Q: The target is a DUF1330 domain-containing protein from Pseudomonadota: MSAYVVFLRERTLDAGELDTYAKEAPAAREGHDLTPLAFYDDFEVLEGPTIEGGVILRFPDMQAARAWYHSPAYQAARAHRFKGAEYRVVLLDGIDAPPAA

The starting nanobody, numbered sequentially: QVQLVESGGGSVQAGGSLRLSCAASGSKIDDYLMAWFRQAPGKGREGVAVIIFGPTKYDAVKGRFTISQDNAKNTLYLQMNSLKPEDTAMYYCAAGLLGGPRLRYSEPESYNYWGQGTQVTVSS

Every structure and outcome here is a computed prediction, not a laboratory measurement.

Does I52V/R104K improve the binder's predicted affinity?

A: Yes, greatly, and this mutant becomes the template. The starting design has no reliable pose. Now K104 in CDR3 forms a salt bridge with target D42, while V52 in CDR2 makes no lasting contact. Arginine is also positive, so charge alone cannot explain the gain, and neither substitution can take sole credit.

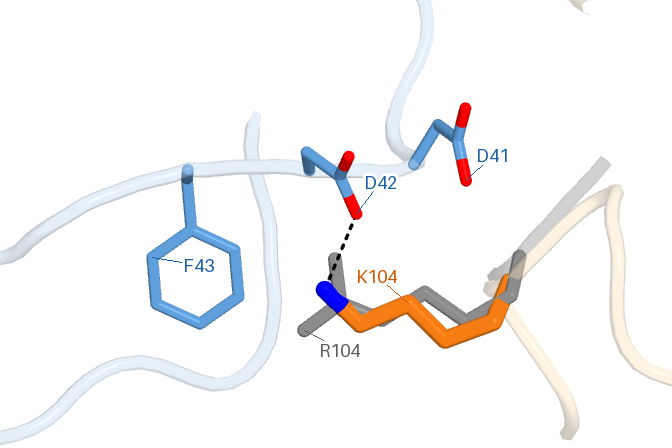
R104K near target D41, D42 and F43, with the old side chain gray, the new one orange and target residues blue. Only one of the repeated predictions is pictured each time, with dashes for its possible hydrogen bonds; the discussion ignores those that don't recur across predictions.

Q: What does G99N/Y105S do to predicted affinity?

A: It reduces it sharply, leaving no dependable pose. In the template's CDR3, the G99 backbone hydrogen-bonds to target R9. Y105 bonds to the backbone of target F39, lies against target D41 and bonds to it through its own backbone. Either substitution could be responsible.

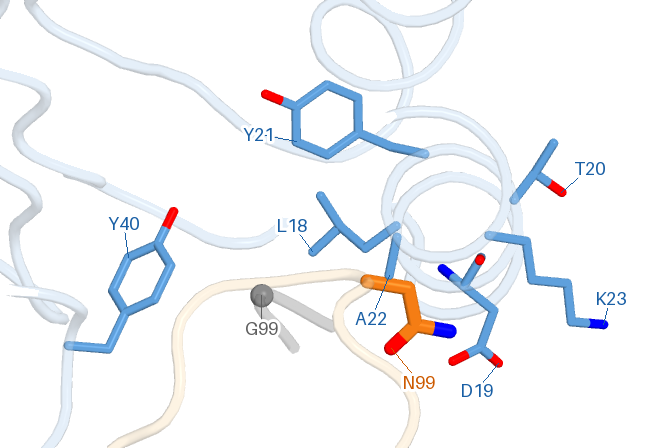
G99N, overlaid on the template's pose, with target L18 through K23 and Y40.

Q: What outcome would you anticipate for D31E?

A: A steep predicted decline, with no settled pose. D31 in CDR1 only grazes target P26. Glutamate keeps the charge and adds one methylene, so length may matter, but so faint a contact does not explain the loss.

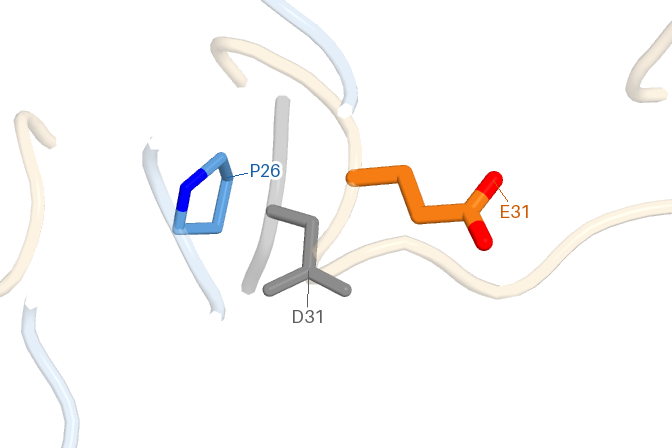
D31E beside target P26.

Q: I need a binder at least as good as the template. Does L103F clear that bar?

A: No, it is predicted to fall far short, and the pose becomes uncertain. L103 in CDR3 rests against target R9 and Y40 and forms a backbone-to-backbone hydrogen bond with target D41. A rigid, larger ring may not fit while that bond holds.

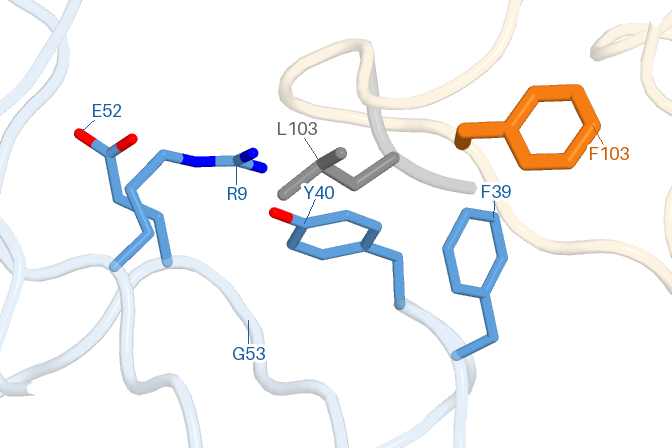
L103F among target R9, F39, Y40, E52 and G53.

Q: Would binding suffer with Y105N?

A: Yes, the model expects it to. N105 still bonds to target D41 and the F39 backbone, and adds a backbone bond with target Y40. The binder's V52 gains contact with target P36 and F39, and its F53 with target L34. However, binder K57 loses its packing on target D41, and binder L103 its backbone bond there. The shorter side chain seems to shift the interface unfavorably.

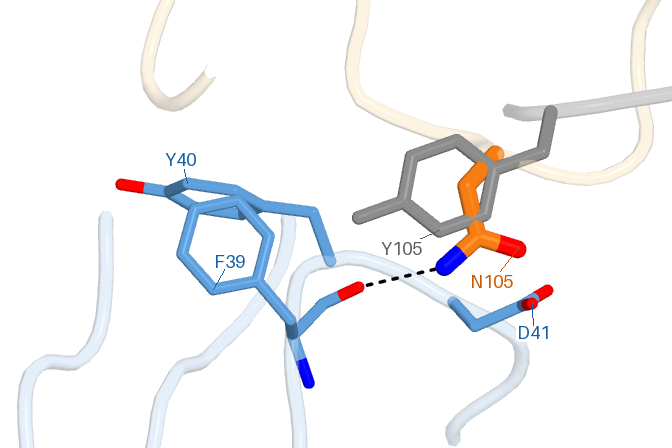
Y105N with target F39, Y40 and D41.

Q: Does Y105F make this a weaker binder?

A: Yes, it is predicted to be weaker. F105 sits against target F39 and D41 and keeps its backbone bond to D41, but without the hydroxyl it cannot bond to the F39 backbone. The ring alone appears insufficient.

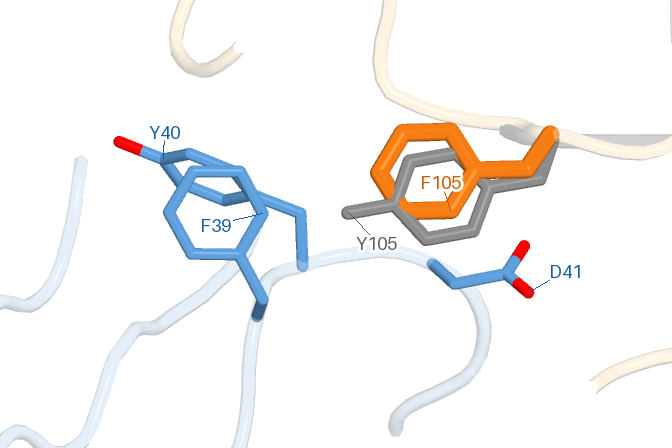
Y105F with target F39, Y40 and D41.

Q: Does G100D improve affinity?

A: No, computed affinity drops heavily, and no clear pose remains. G100 in CDR3 bonds through its backbone to target R9, close to the helix carrying L18, D19 and A22. A side chain probably crowds this spot, and an acidic one may also repel D19.

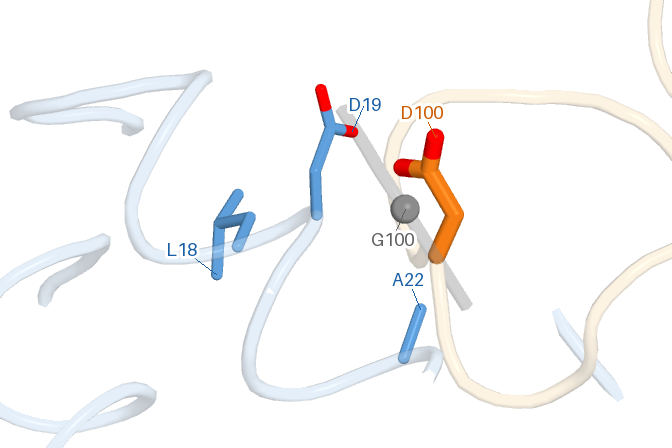
G100D near target L18, D19 and A22.

Q: What does P55L do to affinity?

A: It raises the predicted affinity, and this mutant becomes the template. Neither proline nor leucine at this CDR2 position touches the target consistently, so contacts do not explain the gain. Removing proline's backbone constraint might help the loop settle.

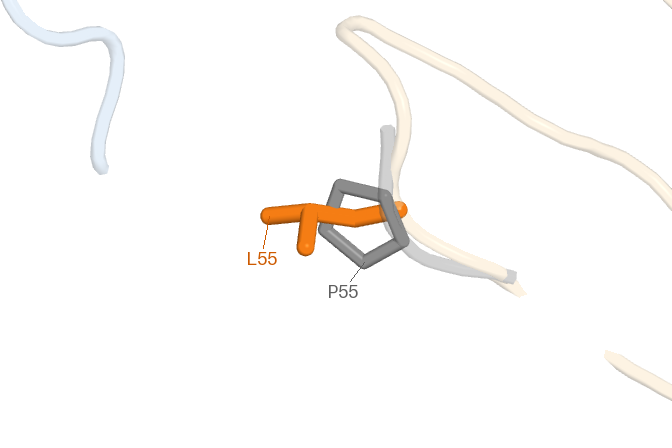
P55L, with no target residue close enough to draw.

Q: What would you anticipate from Y105S alone?

A: A large predicted decline, with no trustworthy pose. Serine has a hydroxyl but probably lacks the reach and bulk to replace tyrosine against target F39 and D41. Since Y105S is so damaging by itself, the earlier double mutant tells us little about G99N.

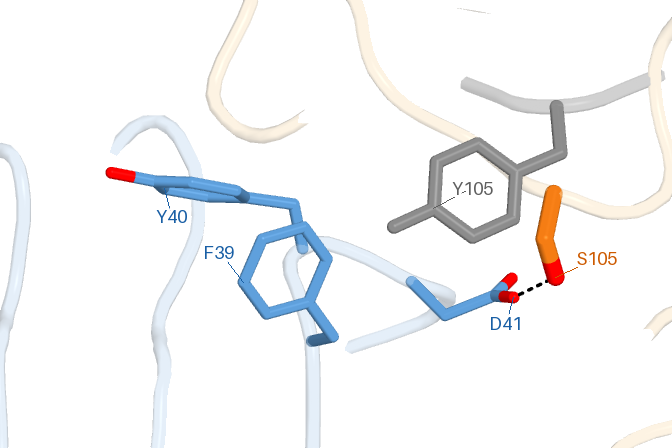
Y105S with target F39, Y40 and D41.

Q: Does G99L at least match the template?

A: No, it falls well short in the prediction, and its placement is unresolved. Leucine likely overfills the space that lets the G99 backbone reach target R9, or disfavors a bend that glycine adopts easily.

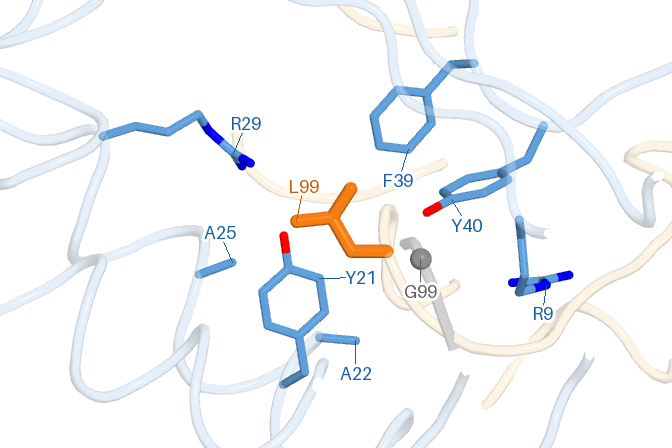
G99L among target R9, Y21, A22, A25, R29, F39 and Y40.

Q: Would binding suffer with Y105R?

A: Yes, modelled binding suffers. R105 keeps the bond to the target's F39 backbone and forms a salt bridge with target D41, but loses its own backbone bond to D41. Binder L97 gains contact with target A22, while binder F53 leaves target R29 and binder L103 leaves target E52. Complementary charge apparently cannot replace tyrosine's fit.

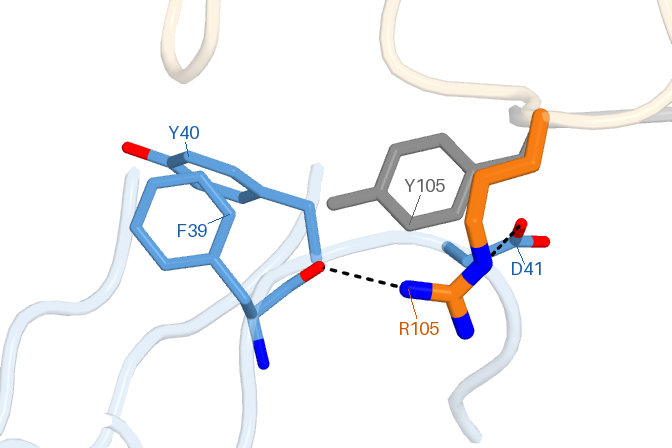
Y105R with target F39, Y40 and D41.

Q: Does F53W/G100D make a weaker binder?

A: Yes, much weaker by prediction, with no convincing pose. In the template, binder F53 in CDR2 nestles against target R29, P36 and F39, and G100 bonds to target R9. G100D was already as disruptive alone, so tryptophan's effect remains unknown.

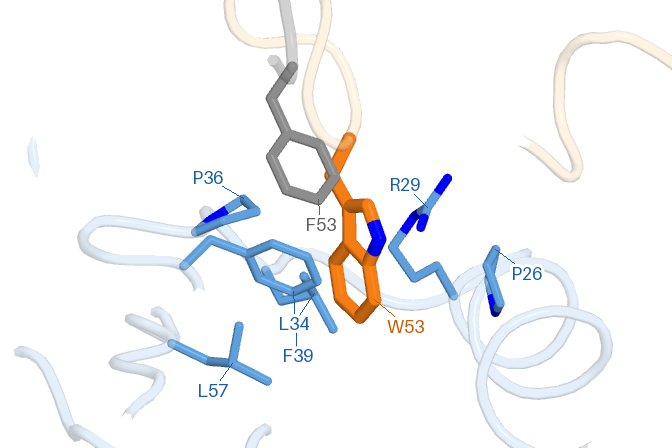
F53W among target P26, R29, L34, P36, F39 and L57.

Q: Does D31N improve affinity?

A: No, predicted affinity is about steady, and the template stays. D31 now lies against target P26, whereas N31 only brushes target R29. The charge seems dispensable. Asparagine is close to aspartate in size, consistent with length being glutamate's problem.

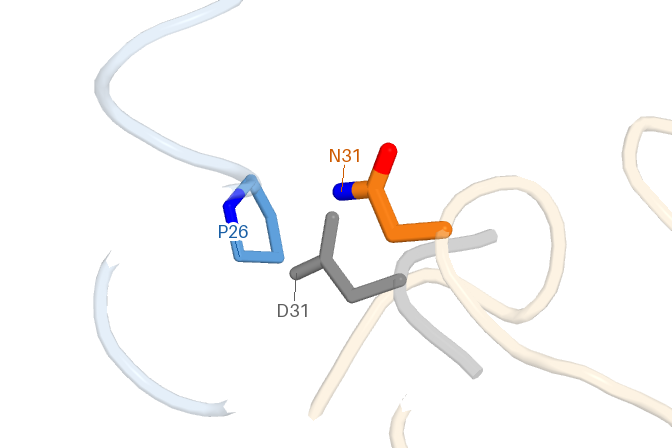
D31N beside target P26.

Q: What does L97Y do to affinity?

A: It leaves the computed affinity roughly alone, so leucine is kept. Both side chains at this CDR3 position lean on target K23. Lysine's hydrocarbon stem can presumably support either, and the ring brings no new partner.

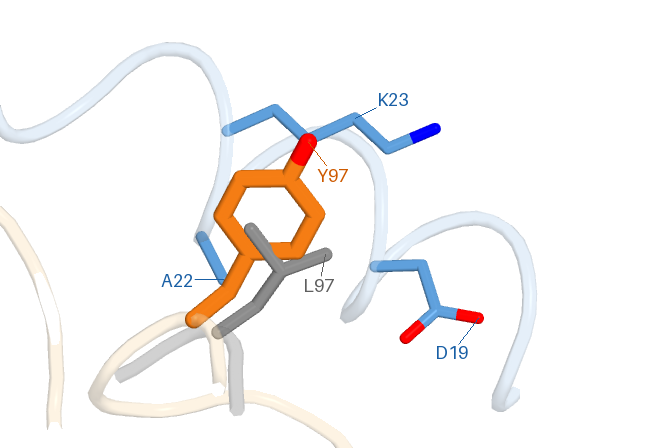
L97Y near target D19, A22 and K23.

Q: What would you anticipate from G100A?

A: A large predicted decline. A100 keeps the backbone bond to target R9, but the binder's F53, P101 and L103 lose their packing on target R29, D19 and R9, respectively. Even a methyl group seems to displace the loop, suggesting that aspartate's trouble here goes beyond charge.

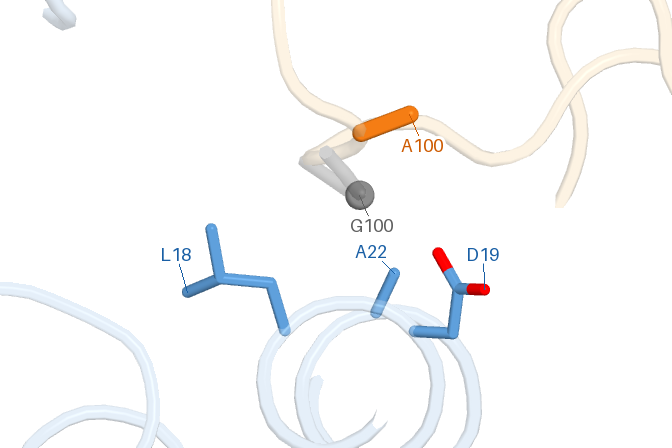
G100A near target L18, D19 and A22.

Q: Does P101F at least match the template?

A: Yes, it is predicted to surpass it, and it becomes the template. P101 in CDR3 rests on target A15, L18 and D19. F101 lies against target T12 and A15, and its backbone bonds to target R9 and D19. Binder L97 gains contact with D19, while binder L103 loses target E52. The gain may come from both the ring and the backbone NH that proline lacks.

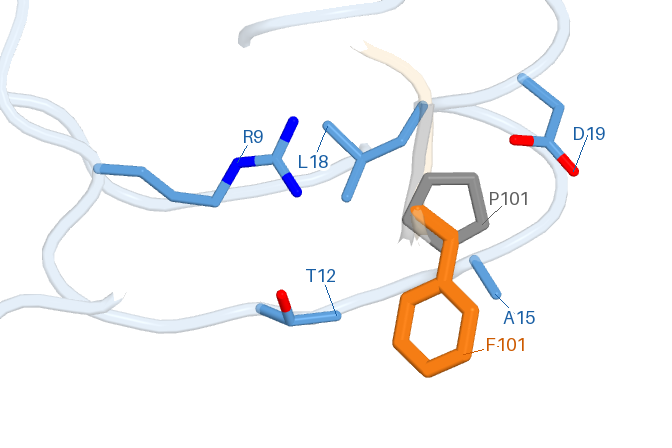
P101F among target R9, T12, A15, L18 and D19.

Q: Which design is best overall?

A: I52V/P55L/P101F/R104K, which has a confidently modelled interface and is predicted to bind far better than the start: QVQLVESGGGSVQAGGSLRLSCAASGSKIDDYLMAWFRQAPGKGREGVAVIVFGLTKYDAVKGRFTISQDNAKNTLYLQMNSLKPEDTAMYYCAAGLLGGFRLKYSEPESYNYWGQGTQVTVSS

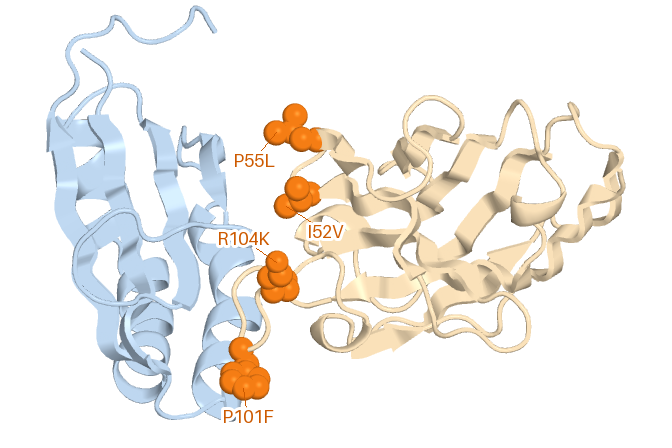
The final complex, with the target pale blue, the binder pale orange and side chains that differ from the start as orange spheres.

Q: What does this target want from a binder?

A: The predictions favor a closely fitted CDR3. Glycines at 99 and 100 and phenylalanine at 101 present backbone hydrogen bonds to target R9, with F101 also reaching T12, A15 and D19. Leucine at 103 and tyrosine at 105 hold the target's F39 to D41 stretch, the tyrosine apparently needing both ring and hydroxyl. Binder K57 and K104 pair with the acidic target residues D41 and D42.

Around this core, binder F53 and L98 provide nonpolar contact with target F39, and position 97 accepts leucine or tyrosine against target K23. Position 31 takes aspartate or asparagine, and leucine is favored over proline at 55, despite making no steady contact.

The predictions argue against side chains at 99 or 100, phenylalanine at 103, glutamate at 31 and every replacement tried for Y105, even those that add a hydrogen bond or salt bridge.